The nanobody in this run covered a helical patch and a neighboring stretch of loop on a DNA-binding protein from the Bacillus cereus group, a surface that mixed charged side chains with an aromatic ring and a few aliphatic ones. All structures and binding effects here came from a model, and experiments might show something different.

Target: MNIQLEPSDIDVIVETIVGKLYEKLAPQMVELIGDLMQPDELLDKQRVYKEVFNCTATTFEDLYYSRPDFPVFDPGVRPDGSKAKLRFSRKAIEKWIAENGKTRSELF

Starting nanobody: DVQLQESGGGLVQAGGSLRLSCAASGSISSLDIIGWWRQAPGKEREFVARINRSGITTLADSVKGRFTISIDSAENTLALQMNRLKPEDTAVYYCFALDDSRYWGQGTQVTVSS

This is the structural model for those sequences.
């Protein structure tokens, strides 16, 4: 004897699946929305190696900053003619990390 | 401010060699990075080579095996040894430095004839 699902049984199954999908995806969606809405932050070099890479200045300079595609923001010349200090976009660096991580982990 | 002065450019036959130098107004060993970019007519500036204060070098793929970058601490100069030159290497070569800011030299012309 086959038991058929009531329409209300289907609704419960759908709600359970949607609820479980929401629980798995919501933290990722909240993080993504937070990243998109968070304003970019211009860091100095010290904050880059301490806060983004969690490493020493020498390690940062040798492994990451030495790479020619490492993102650097040059504000240019101030109104008084002096050169502004280099800045580092947090979002650009995080994107750079993600791109280099994927590329290396997907060889072959 | 760091002042950079290039020298050693010129005309050379394909397959030949040339050595560029860059003199800096301050101690080169105190800079975060020093290196070379180049710009061919009608093209964007292109990375060539750089060296950090630990001696870690990075070269563009197009020049690996042909170019060598080095620092002469006694002369306080950056050098770019260019071997097996190709017409495609024809460009104005700029010395650059990164410290708290980015600095450029005036550039030196390298012309490689076929």

Numbering ran sequentially along each chain, with no antibody scheme. At the start, the binder's CDR1 and CDR2 faced the target's helical residues K45, E61, D62, Y65 and S66, and its framework F47 rested on target P68. CDR3 reached from target Y65 to the loop residues D74, K83, A84 and L86. Every substitution was made in the binder and judged against the incumbent, the best design up to then.

Round 1 tried R102->E in CDR3, and predicted binding was reduced. The arginine had lain against target D74 and hydrogen bonded through its backbone to target K83. The variant could not be placed reliably, so repulsion between the glutamate and D74 was only a plausible explanation.

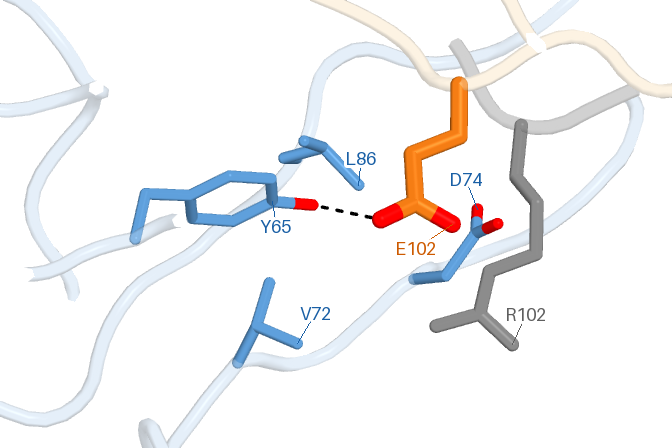
R102->E near target Y65, V72, D74 and L86, with the old side chain gray, the new one orange and target residues blue. Each close-up shows one of several predicted models, with close polar atoms joined by dashes; the discussion ignores those that don't recur across predictions.

In round 2, R50->H in CDR2 was predicted to strengthen binding, and it was carried forward. The arginine had hydrogen bonded to the backbone of target Y65 and S66 and leaned on S66 and P68. Histidine kept only the S66 contacts. Binder N52 gained a hydrogen bond to S66, while N52 and R53 lost their bonds to target E61 and D32 left target Y65. The shorter side chain may have let CDR2 settle differently, though the contacts did not clearly account for the gain.

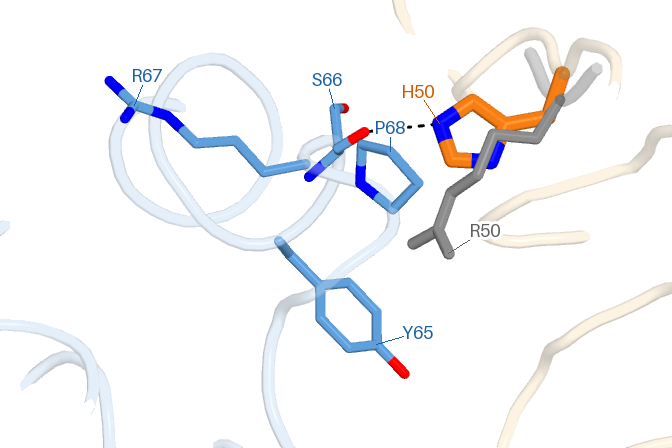
R50->H beside target Y65, S66, R67 and P68.

Round 3 combined H50->R/L98->A/R102->S and scored far below the incumbent. It reversed the CDR2 change, shortened the CDR3 leucine on target Y65, and removed an arginine that by now formed a salt bridge with target D74. No dependable complex emerged, and this round could not separate the three effects.

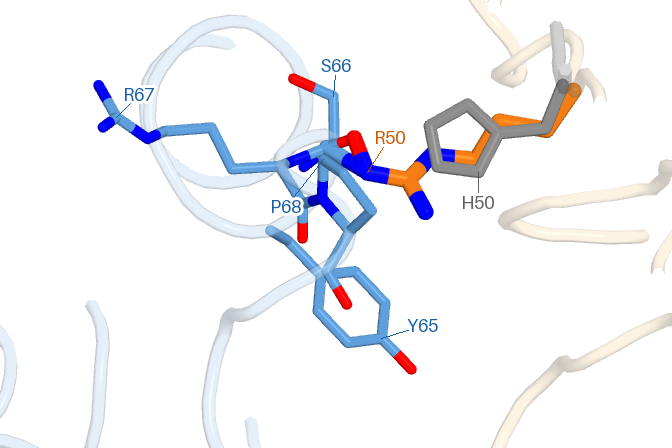
H50->R beside target Y65, S66, R67 and P68.

With R53->I/S101->K/Y103->R in round 4, the predicted effect was strongly negative. Binder R53 in CDR2 had sat near the like-charged target K45. In CDR3, S101 and Y103 had both touched target K83, and S101 had hydrogen bonded to the backbone of A84. New positive charges beside that lysine may have been unwelcome, but the variant's position was too uncertain to tell.

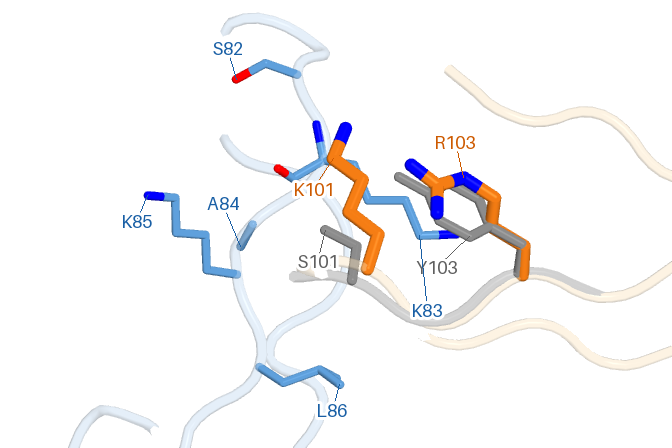
S101->K/Y103->R laid onto the earlier design's pose, with target S82, K83, A84, K85 and L86.

Round 5 applied R102->E to the H50 incumbent, and predicted binding was sharply reduced. The substitution removed the positive partner in the salt bridge to target D74, and again the model found no convincing arrangement.

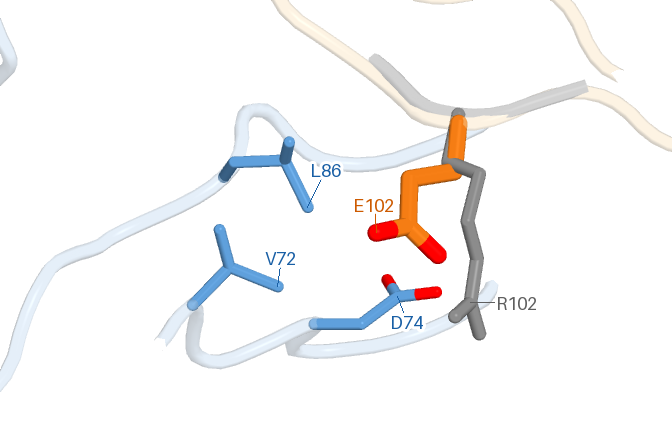
R102->E with target V72, D74 and L86.

D32->P/I56->F/S101->G, in round 6, was predicted to impair binding severely. In CDR1, D32 had paired with target K45 while lying near the like-charged E61. In CDR2, I56 had rested on target D62, and S101 had met the target loop. Proline restricts a backbone and glycine loosens it, so the binder's loops may have changed shape, but the docking was unreliable and no single cause stood out.

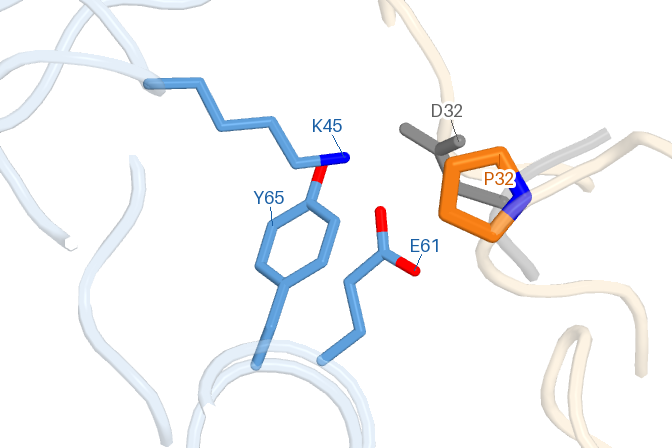
D32->P with target K45, E61 and Y65.

Round 7 tested R102->K, which scored below the incumbent. Lysine preserved the packing and salt bridge with target D74 and the backbone bond to K83. Binder D32 even regained target Y65, and R53 its salt bridge to target E61. The contacts did not explain the decline, and keeping the charge was evidently not enough.

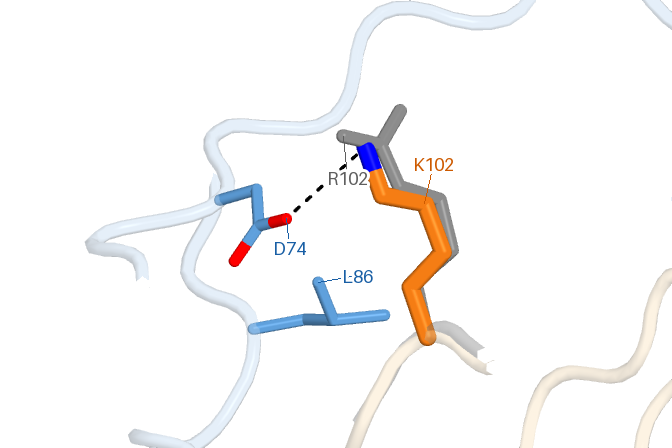
R102->K with target D74 and L86.

In round 8, L98->A alone was predicted to weaken binding greatly. The leucine had packed against target Y65, and without it no trustworthy complex was found. Alanine was probably too short to cover the ring. A loss this large could also have accounted for round 3.

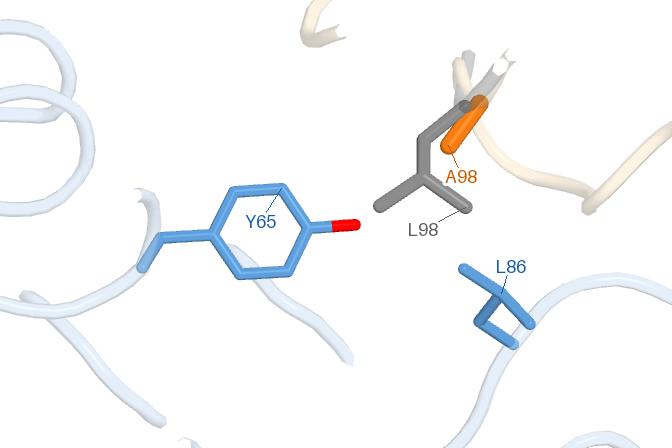
L98->A with target Y65 and L86.

Round 9 brought T58->S/R102->Y/Y103->P, and the predicted effect was heavily negative. T58 in CDR2 had only grazed target S66 and P68, whereas R102 had paired with target D74 and Y103 had lain on K83. Losing those CDR3 contacts or kinking the backbone with proline could have mattered, but the variant had no well-defined placement to inspect.

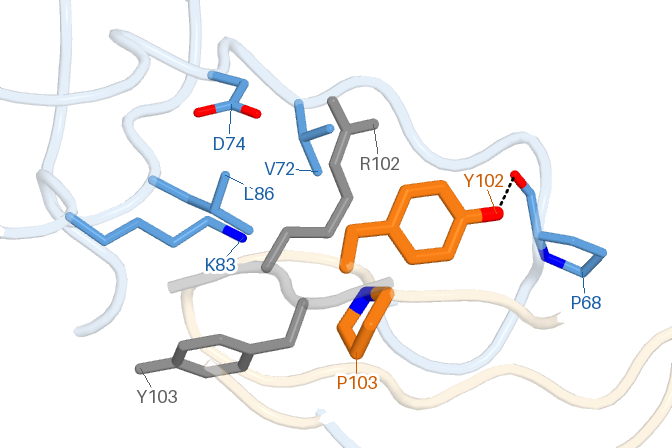
R102->Y/Y103->P with target P68, V72, D74, K83 and L86.

T58->I in round 10 reduced predicted binding. Where threonine had brushed target S66 and P68, isoleucine pressed against S66. A larger nonpolar group may have been a poor neighbor for that small polar residue, so closer contact brought no benefit.

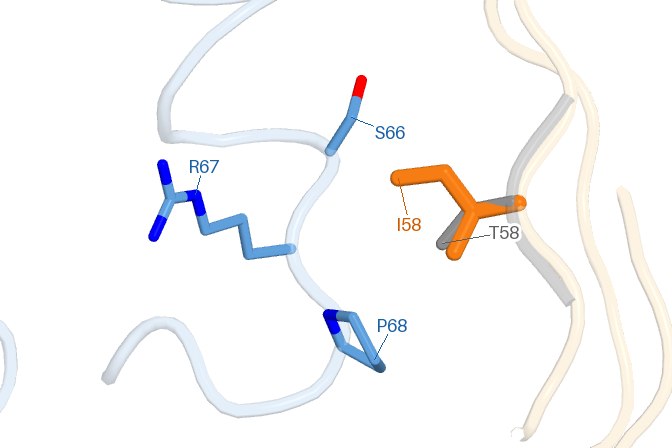
T58->I with target S66, R67 and P68.

Round 11, R53->M/S54->D/S101->P, scored well below the incumbent by a large margin. It removed the positive charge near target K45, put an acid where CDR2's S54 had hydrogen bonded to the acidic target D62, and stiffened CDR3 beside target K83 and A84. Repulsion and backbone strain were both possible, though the model offered no credible geometry to distinguish them.

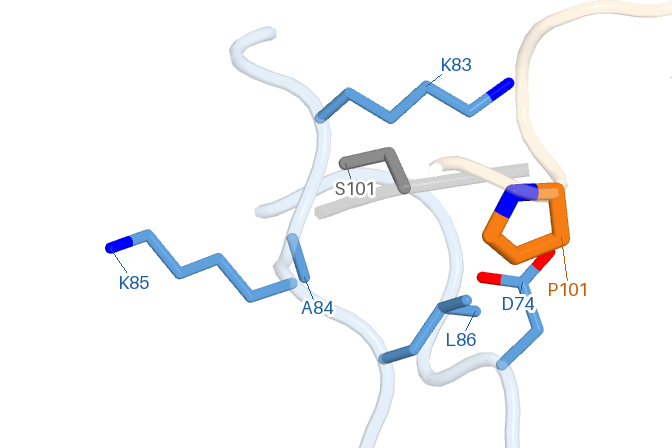
S101->P laid onto the earlier design's pose, with target D74, K83, A84, K85 and L86.

In round 12, S101->Y improved predicted binding, and the variant became the incumbent. Serine had touched target K83 and hydrogen bonded to the A84 backbone. Tyrosine gave up that bond but lay across K83, A84 and K85. Lysines have long hydrocarbon stems, which probably made a good bed for the ring. Binder D1 also gained a salt bridge to K83, while Y103 eased away from it.

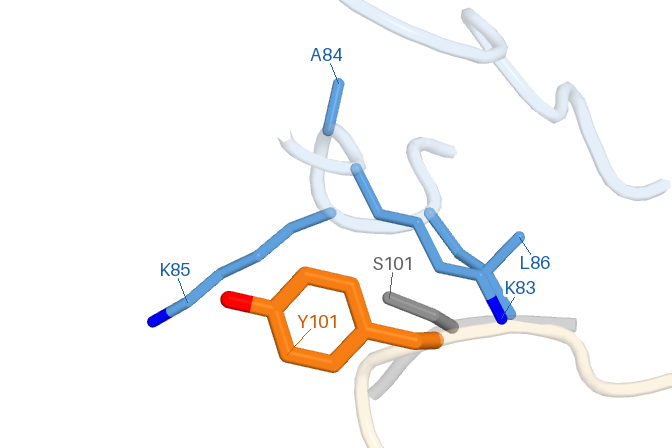
S101->Y with target K83, A84, K85 and L86.

Round 13 put R102->E into the design carrying H50 and Y101, and it was predicted to weaken binding markedly. The glutamate kept the backbone bond to target K83 and touched L86, but the salt bridge with D74 became a close approach of like charges, a likely penalty. Binder D1 also lost its pairing with K83.

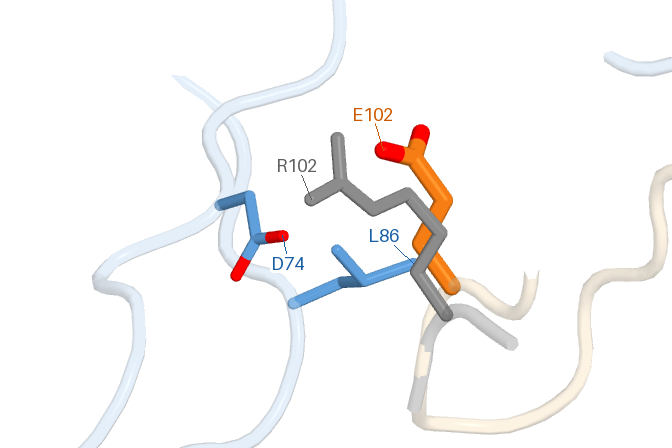
R102->E with target D74 and L86.

For Y101->Q in round 14, the predicted effect was negative. Glutamine touched target K83 and hydrogen bonded to its backbone, but the packing on A84 and K85 disappeared, as did the binder's D1 salt bridge. The new bond apparently did not make up for the ring's coverage.

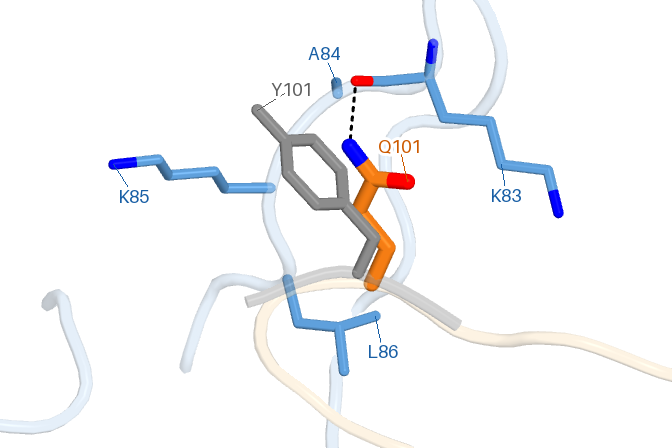
Y101->Q with target K83, A84, K85 and L86.

Round 15 made N52->Y in CDR2, which was predicted to impair binding badly. Asparagine had hydrogen bonded to target D62 and S66. A bulky ring may not have fitted that polar spot, although the model could not settle on a bound arrangement.

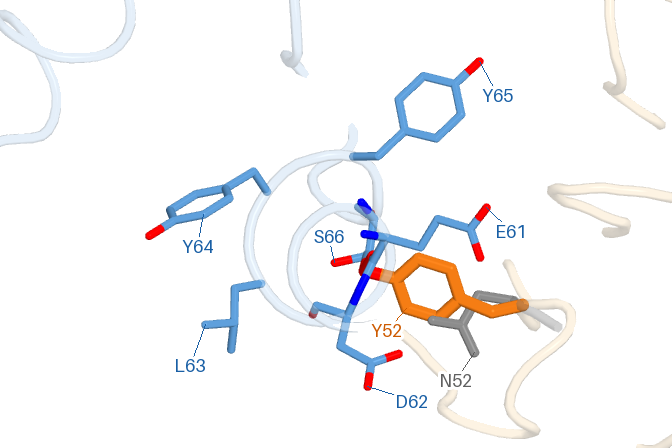
N52->Y with target E61, D62, L63, Y64, Y65 and S66.

Y101->N, in round 16, scored far below the incumbent. Of the three target residues under the tyrosine, asparagine reached only K83, and the binder's D1 salt bridge was lost. Binder R102 picked up target L86 and Y103 returned to K83, apparently without compensating.

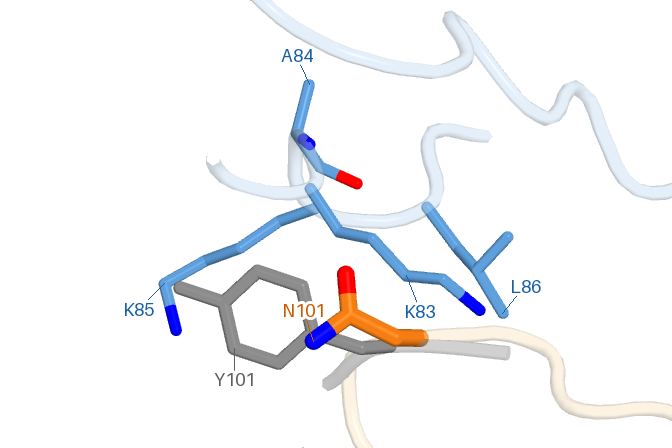
Y101->N with target K83, A84, K85 and L86.

In round 17, Y101->T reduced predicted binding. Threonine likewise touched only target K83, and binder D1 again lost its partner. The pattern suggested that broad coverage of the loop mattered, though it did not explain why asparagine fared worse than glutamine or threonine.

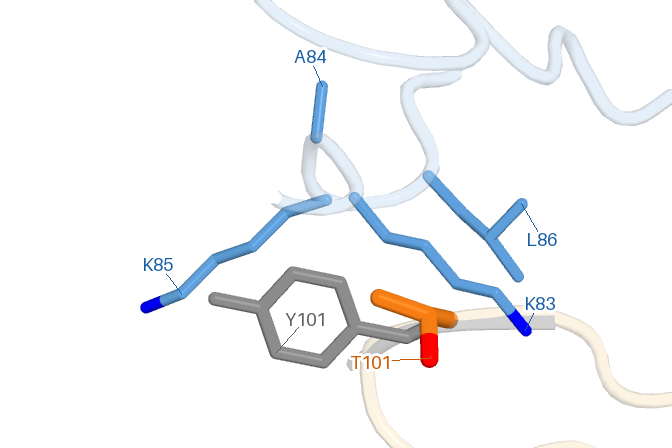
Y101->T with target K83, A84, K85 and L86.

Round 18 joined D32->I/R102->E/Y103->W, which was predicted to improve binding and was kept. Isoleucine traded the salt bridge to target K45 for packing on E61 and Y65, and removed a negative charge near E61. Tryptophan lay against target K83, which the tyrosine had only skimmed. E102 kept the backbone bond to K83 and touched L86, but faced the like-charged D74.

The interface also shifted. Binder W37 and H50 met target P68, and R53 packed against E61, while the links from binder D1 to K83, I33 to Y65 and the H50 hydrogen bond to S66 were lost. Since R102->E alone had always lowered predicted binding, the other substitutions may have outweighed it or changed its surroundings. Neither was tested separately, so the credit belonged to the combination.

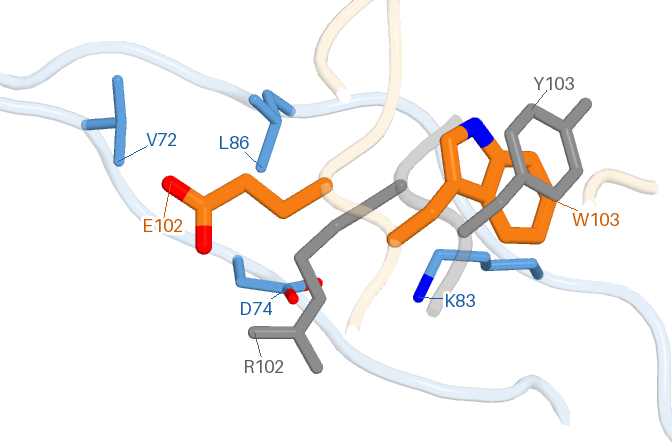
R102->E/Y103->W with target V72, D74, K83 and L86.

That design was the best overall. It carried D32->I/R50->H/S101->Y/R102->E/Y103->W, had a confidently modelled interface, and scored far above the starting nanobody.

Final nanobody: DVQLQESGGGLVQAGGSLRLSCAASGSISSLIIIGWWRQAPGKEREFVAHINRSGITTLADSVKGRFTISIDSAENTLALQMNRLKPEDTAVYYCFALDDYEWWGQGTQVTVSS

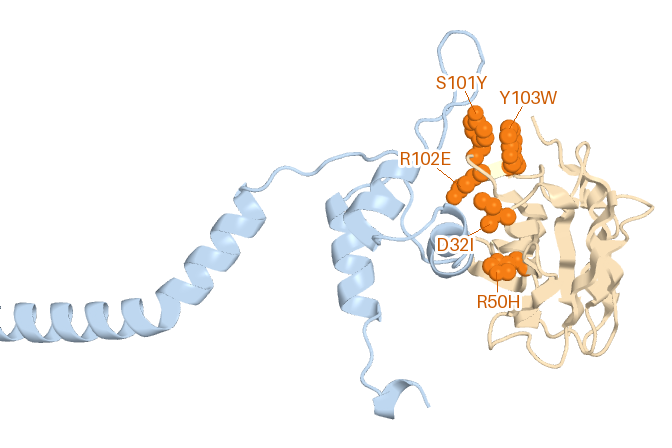
The whole final complex, with the target pale blue, the binder pale orange and side chains that differ from the start shown as orange spheres.

The predictions favored covering the target's nonpolar surfaces, including the stems of its lysines. The clearest preferences in the binder were leucine over alanine at 98 against target Y65, a tyrosine ring at 101 across target K83, A84 and K85, and histidine over arginine at 50 near target S66 and P68. I32 and W103 fitted the same picture but were supported only as part of a combination. In the final model, binder W37 and F47 also covered target P68, R53 paired with target E61 and D62, and D100 paired with target K45 and K85 while bonding backbone to backbone with L86.

The predictions argued against shrinking binder L98, replacing Y101 with a smaller polar residue, and putting tyrosine at 52 or isoleucine at 58. Combinations containing proline also fared poorly, though proline was never isolated. At 102, facing target D74, arginine was favored in every single-substitution comparison, and glutamate came out ahead only alongside I32 and W103.